The target is protein GrpE from Staphylococcaceae.

Target sequence: MTENKTKEELEQELDGQASEEETKTSQTETEDVAVEDAADVEADGGDEADSELKAKEEEIESLKQQVETEENKYLKLYAEVENFKRRNRQEMETNNKYKHQGMVEDLLPIIDNFERALKIEGDSDSFNSLLKGVEMVYNDLVNTLMKHDVREIESVGQPFDPNYHQAVMTEASDEDDGIVIEEFQKGYILKDRVIRPSMVKVSE

Starting minibinder sequence: SGGLSDEEMRRMIEMLRRILEPVLRILRELIEDDQEPIEVLEDENEDGDDEEIEAEIAQLRREKRELQRKARFVERLLRMIEGF

Co-folded model of the target and the binder:
Amino acid sequence: MTENKTKEELEQELDGQASEEETKTSQTETEDVAVEDAADVEADGGDEADSELKAKEEEIESLKQQVETEENKYLKLYAEVENFKRRNRQEMETNNKYKHQGMVEDLLPIIDNFERALKIEGDSDSFNSLLKGVEMVYNDLVNTLMKHDVREIESVGQPFDPNYHQAVMTEASDEDDGIVIEEFQKGYILKDRVIRPSMVKVSE
Amino acid sequence: SGGLSDEEMRRMIEMLRRILEPVLRILRELIEDDQEPIEVLEDENEDGDDEEIEAEIAQLRREKRELQRKARFVERLLRMIEGF
């Protein structure tokens, strides 16, 4: 990594230069008199050498505090940036996940109408050719929806679940209470979101 | 056992029209949605020497052509309906 004591992944002015270890007493052998290891300057002004050493030692300590402050700012900013990146990524994923929901909701009634129309039986070659073409469009549409993670809700034979089914009718039957016995309208799920519940009849 | 009466046929034909016209409208919208990204990527790669961009353009053009074929097929079905 960098020189001594620095962590570094994101570089900002808050980045500490890594110099923390100097401050933890083990380097400063005698903090009370740590500034006093200099040789005495001989002359009537011996106090000047001691005063300069003490001033430099105070400057060193001040710089160590500045380094620690900047390192702490860097670490704080780094954490804030990482939190922002995580939130932004989650938001982008959610927006992309359901971007087609409006179009899919518009298609569901159309799919219902396709299925109703395809139950029709005609007796002319040209009408049956038309119905075969319509069936091809329907199959293509259904396949496209499945490729985009749209699937039908399982209904008949399943336990009733108000998150997936809407009971519009109940009726006594041979099935256990609370089992879906008929589906009146298909429900659909887009990925993890129910975009239309099934309309069902439930046994009681 | 006869065939459909003229009234039943007309009703069935109208139901098929009401189904196919919205599908055609949606296909045309999807075709338009593909055209703008193709134009943007062509501008970004005007010299044609970025192979990754060219592959993306080719993929979008294939998707657009497929949608156009589907739209033409639906248009043909709608024209068949007019013949009834």

All structures and effects on binding described here are computed predictions, not measurements.

The first step is Lys70Ile, in the binder's second helix, and it gives a predicted gain. Both side chains rest against the target's Asp140, but isoleucine does so without a positive charge. On the binder's first helix, Val23, Ile26 and Glu29 pick up contacts with target Leu141, Asp106 and Met103, respectively, while Leu16 and Pro22 lose theirs with target Phe127 and Ile110. Lysine might seem the natural partner for an aspartate, yet it forms no salt bridge here, and a compact, uncharged side chain may let the helices settle better. This variant becomes the reference, the design on which the next mutation is made and against which it is judged.

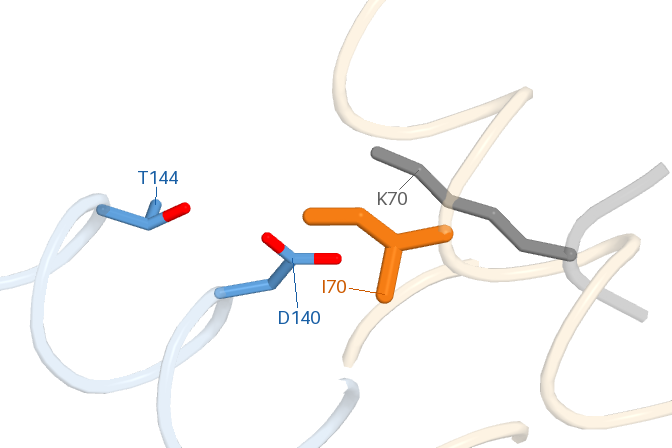
Lys70Ile beside target Asp140 and Thr144, with the old side chain in gray, the new one in orange and target residues in blue. The close-ups each come from a single predicted structure, whose polar contacts are dashed; the description keeps to bonds found in a majority of the models.

Pro37Tyr, in the first helix, leaves predicted binding about the same. The proline has no regular partner on the target, whereas the tyrosine reaches target Met92. An aromatic ring against a methionine is usually reasonable chemistry, but here it seems to add little, and Pro37 stays.

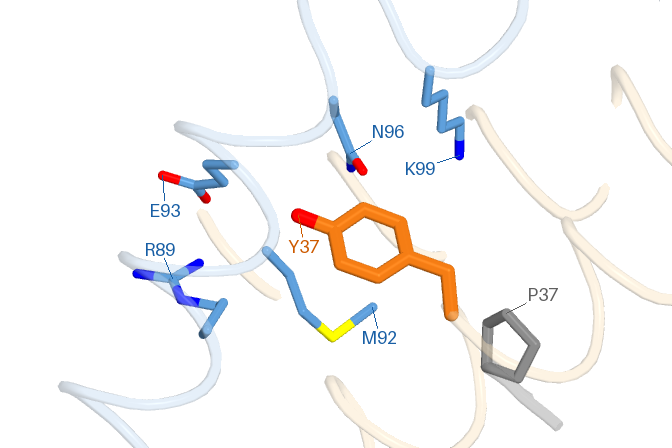
Pro37Tyr with target Arg89, Met92, Glu93, Asn96 and Lys99.

Near the start of the first helix, Met9Gln is predicted to be neutral. The methionine lies against the ring of target Phe127, and the more polar glutamine gives up that contact. Binder Met12, Ile13 and Phe84 also cover this ring, which may explain why the change is tolerated. The reference keeps Met9.

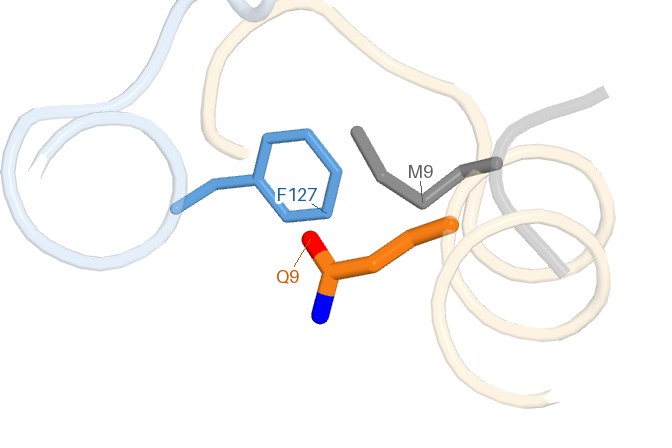
Met9Gln with target Phe127.

Glu66Lys, in the second helix, is predicted to destabilize the complex strongly. The glutamate makes no lasting contact with the target, but the lysine brings a positive charge close to target Lys147. The salt bridge between binder Arg69 and target Asp140 also disappears, although binder Leu16 regains target Phe127. Repulsion and the broken ion pair are the likely causes, suggesting that the charge at a position can matter even when the original residue has no direct partner. The mutation is dropped.

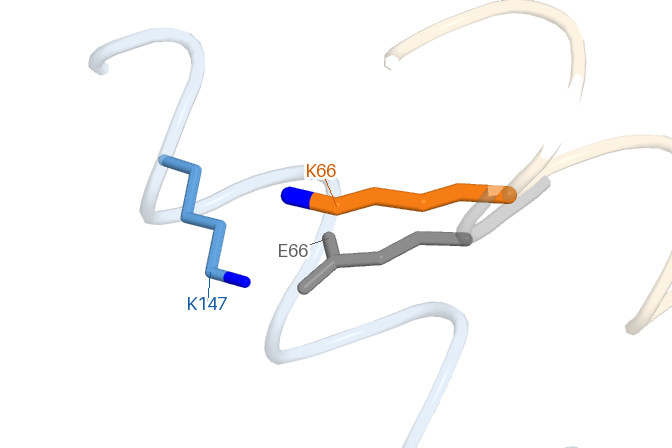
Glu66Lys with target Lys147.

The next step, Ile19Tyr in the first helix, brings no appreciable predicted change. Tyrosine sits against target Asn113 and Phe114, just as isoleucine does. Elsewhere, binder Leu4 meets target Ile120 and binder Pro22 and Val23 meet target Ile110, while binder Met15 parts from target Ala117. The site appears to have room for a ring without rewarding the extra bulk, and the reference is unchanged.

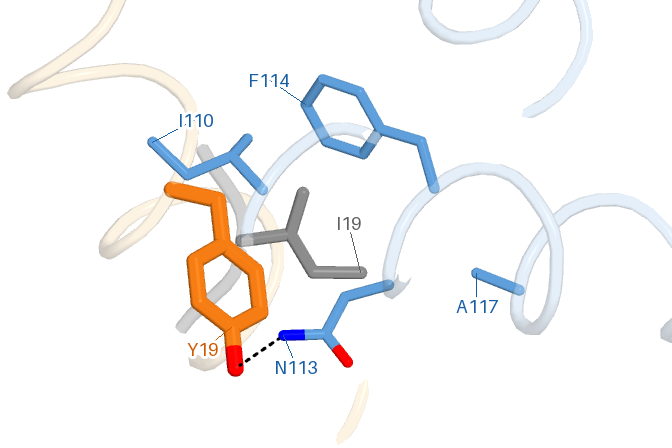
Ile19Tyr with target Ile110, Asn113, Phe114 and Ala117.

In the binder's N-terminal loop, Leu4His produces neither a predicted gain nor a loss. The leucine only grazes target Glu121 and Phe127, and the histidine finds no consistent partner. Binder Leu16 and Ile53 gain contacts with target Phe127 and Arg89, respectively, and binder Ile26 loses target Asp106. With so little contact to give up, position 4 probably contributes little in this reference, which retains leucine.

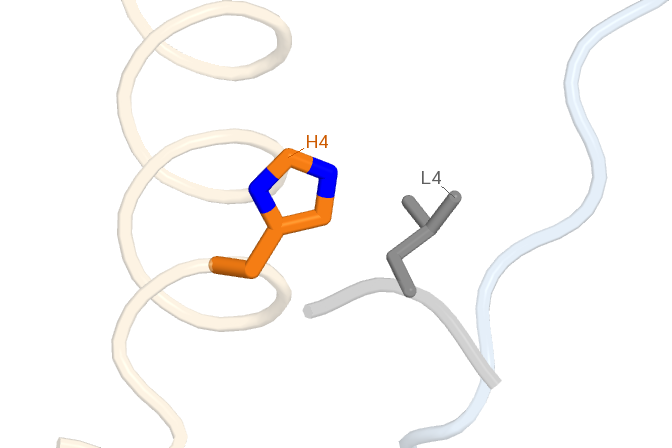
Leu4His with the old binder laid onto the new pose and no target residue near enough to be drawn.

Glu63Phe, in the second helix, comes out as a predicted loss. The glutamate lies against target His148, and the phenylalanine keeps that contact while extending to target His100 and Thr144. The first helix exchanges partners as well: binder Val23 trades target Leu141 for Ile110, binder Pro37 and Glu44 reach target Lys99 and Met92, and binder Glu29 and Leu30 lose target Met103 and His100. One reading is that a bulky, nonpolar ring suits this polar patch poorly and disturbs the neighboring helix. Glu63 is kept.

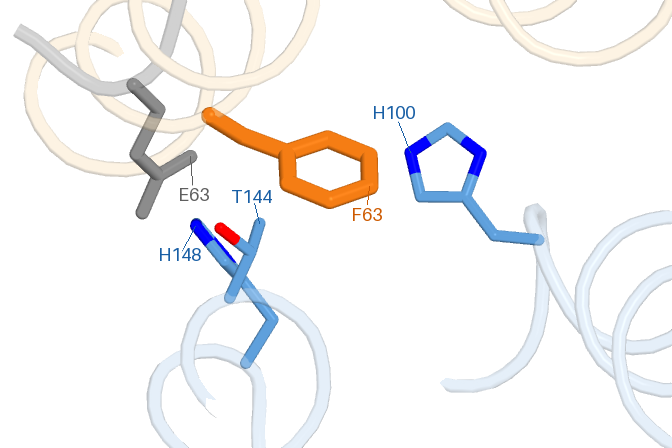
Glu63Phe with target His100, Thr144 and His148.

Val23Ile, in the middle of the first helix, gives a large predicted loss. Valine nestles against target Phe114 and Leu141. Isoleucine keeps both and adds target Ile110, while binder Ile26 loses target Asp106. These modest shifts do not explain so large an effect. The site may be sensitive to the exact shape of the side chain, so that even a conservative substitution is costly. The reference keeps valine.

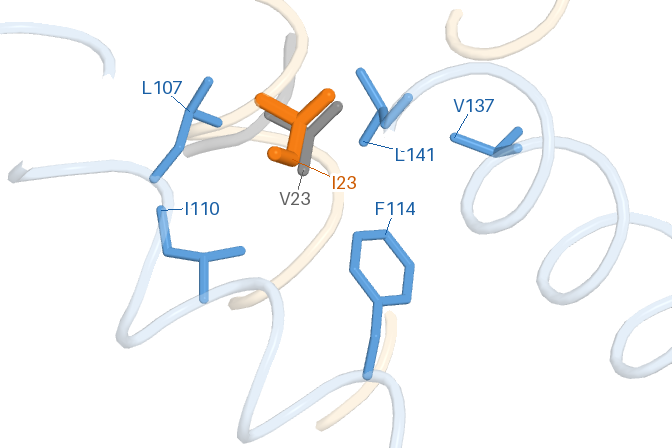
Val23Ile with target Leu107, Ile110, Phe114, Val137 and Leu141.

Back in the second helix, Ile70Arg is predicted to destabilize the complex. In place of isoleucine's contact with target Asp140, the arginine forms a hydrogen bond to target Thr144 and comes close to the positive charge of target Lys147. The contacts that binder Val23, Ile26 and Glu29 acquired in the first step vanish, though binder Leu16 and Met80 gain target Phe127 and Ser129. Both lysine and arginine trail isoleucine here, which suggests that a long, positively charged side chain fits poorly even when it offers a hydrogen bond. Ile70 is carried forward.

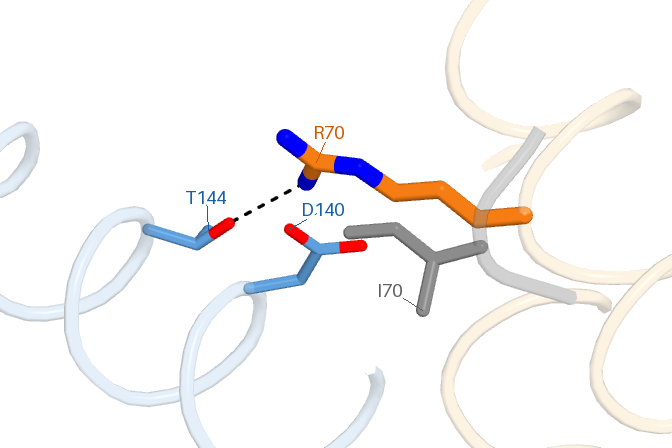
Ile70Arg with target Asp140 and Thr144.

Glu46Asp, in the loop joining the binder's helices, has essentially no predicted effect. The mutation shortens the side chain and preserves its charge, and neither version engages the target consistently. That fits a position with little part in the interface, and the reference stands.

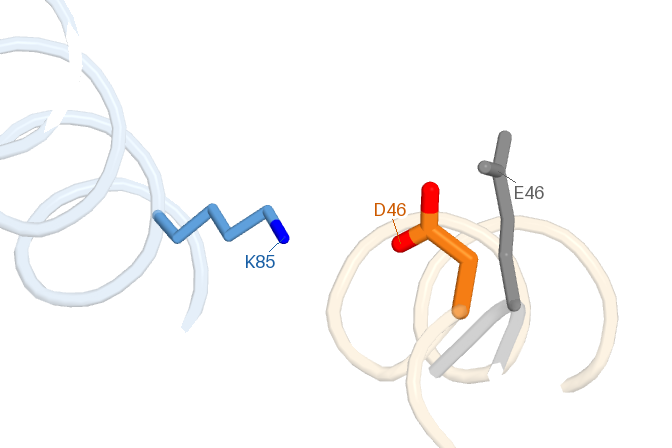
Glu46Asp with target Lys85.

With Glu29Ala, in the first helix, the predicted stability of the complex holds level. Alanine still touches target Met103, as glutamate does, and binder Asp33 gains a contact with target His100. The contact with methionine probably needs only the part of the side chain nearest the backbone, leaving the carboxylate dispensable. The mutation is not adopted.

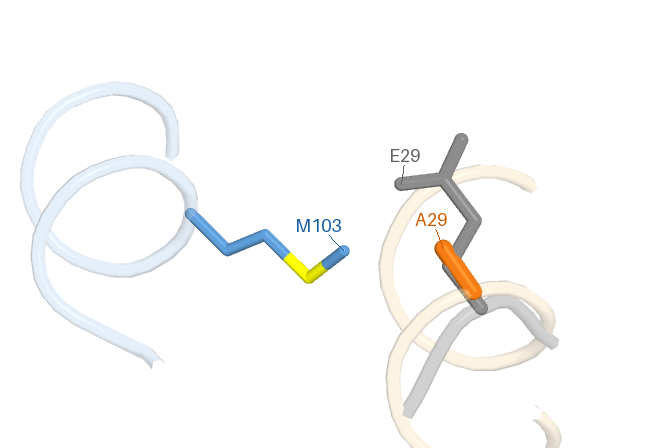
Glu29Ala with target Met103.

One helical turn earlier, Arg25Lys makes no clear difference to predicted binding. Neither side chain has a persistent partner on the target, and both are positive. This step therefore suggests only that the position tolerates a similar residue. Arg25 remains.

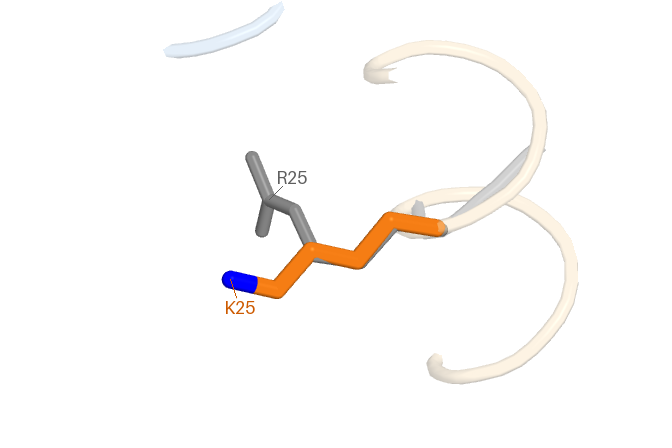
Arg25Lys, with no target residue close enough to be shown.

Gly3Ala, in the N-terminal loop, is predicted neither to stabilize nor to destabilize the complex. Glycine forms a backbone hydrogen bond with target Asp123, and alanine preserves it. The added methyl group seems to fit without contributing anything, so the reference keeps glycine.

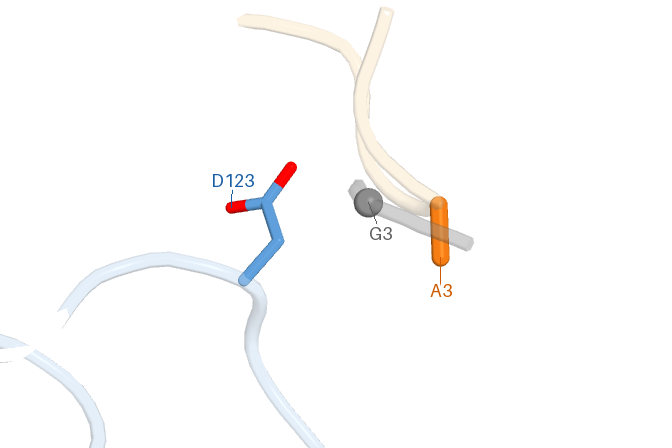
Gly3Ala with target Asp123.

At the same position, Gly3Tyr results in a large predicted loss. The tyrosine leans against target Asp123, but the backbone hydrogen bond is gone, and a distant new contact between binder Glu44 and target Arg89 does not compensate. Since glycine and alanine both keep the bond and fare alike, a plausible explanation is that the large ring pulls the loop out of the geometry the bond requires. The mutation is discarded.

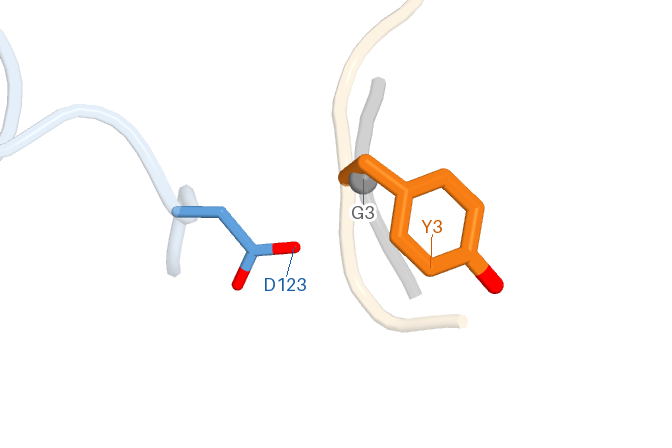
Gly3Tyr with target Asp123.

Val23Tyr, in the first helix, is predicted to destabilize the complex. The tyrosine retains valine's contacts with target Phe114 and Leu141 and extends to target Leu107 and Val137. Binder Glu44 and Leu77 also gain target Arg89 and Val137, respectively. Fitting a ring and its hydroxyl into this hydrophobic patch may cost more than the wider contact returns. Size alone cannot be the rule, because the smaller isoleucine fares worse than tyrosine, so valine's particular shape appears to matter. Val23 stays.

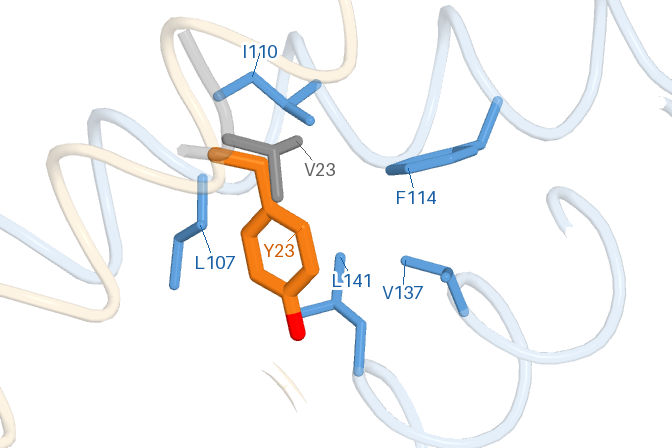
Val23Tyr with target Leu107, Ile110, Phe114, Val137 and Leu141.

Ile19Asp, also in the first helix, is predicted to stabilize the complex. Where isoleucine simply rests against target Asn113 and Phe114, aspartate forms a hydrogen bond to Asn113, keeps Phe114 and touches target Ile110. Binder Leu4, Met12 and Leu16 gain target Ile120, Ala117 and Phe114, respectively, while binder Met15 and Leu77 lose target Ala117 and Leu130. A short carboxylate is a good acceptor for an asparagine amide. Isoleucine and tyrosine make no such bond and fare alike, so this polar pairing is the likely source of the gain, perhaps helped by the repacking nearby. The variant becomes the reference.

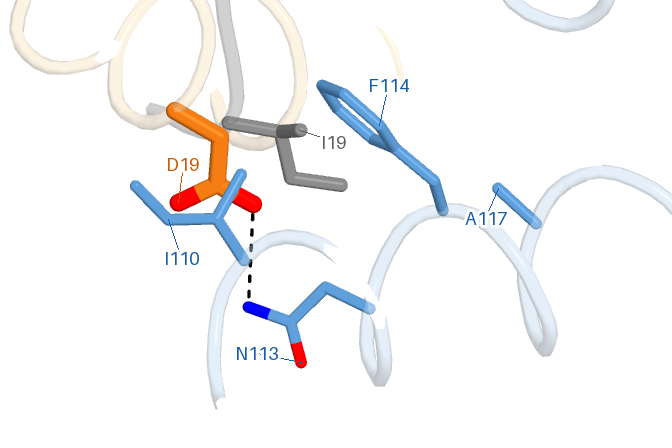
Ile19Asp with target Ile110, Asn113, Phe114 and Ala117.

The best design overall carries Lys70Ile and Ile19Asp. Together they amount to a large predicted gain over the starting design, and the interface is modelled with confidence.

Final sequence: SGGLSDEEMRRMIEMLRRDLEPVLRILRELIEDDQEPIEVLEDENEDGDDEEIEAEIAQLRREKRELQRIARFVERLLRMIEGF

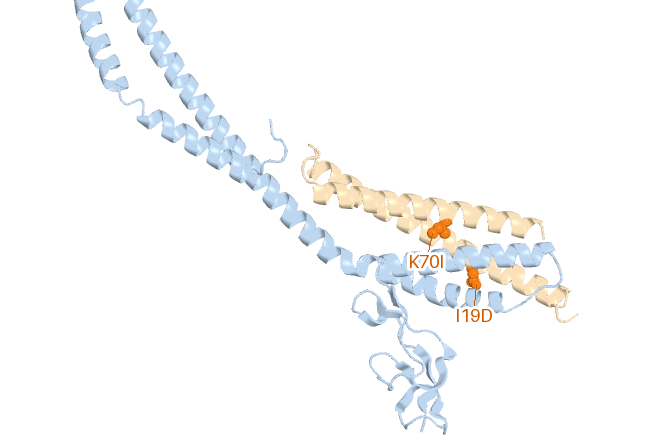
The whole final complex, with the target in pale blue, the binder in pale orange and the side chains from Ile19Asp and Lys70Ile as orange spheres.

Against GrpE, the predictions favor a binder that covers the target's hydrophobic helical surface with nonpolar side chains and meets the neighboring polar residues selectively. Binder Met12, Ile13 and Phe84 gather around target Phe127, binder Leu16, Leu20 and Val23 around target Phe114, and binder Ile26 and Leu30 around target Met103. From the second helix, Phe73, Val74, Leu77, Met80 and Ile81 cover the target from Leu130 to Val137. Among these binder positions, only 23 is tested by mutation, and it prefers valine. The case for the others rests on their modelled contacts.

The predictions also favor a short hydrogen-bond acceptor at binder position 19 for target Asn113, a compact, uncharged residue at 70, and a small residue at 3 that preserves the backbone bond to target Asp123. The salt bridge from binder Arg69 to target Asp140 appears worth protecting. They disfavor positive charge at binder positions 66 and 70, near target Lys147, aromatic rings at 3 and 63, and isoleucine or tyrosine at 23, even where those side chains touch more of the target. Binder positions 4, 9, 25, 29, 37 and 46 tolerate the mutations tried, with no predicted gain.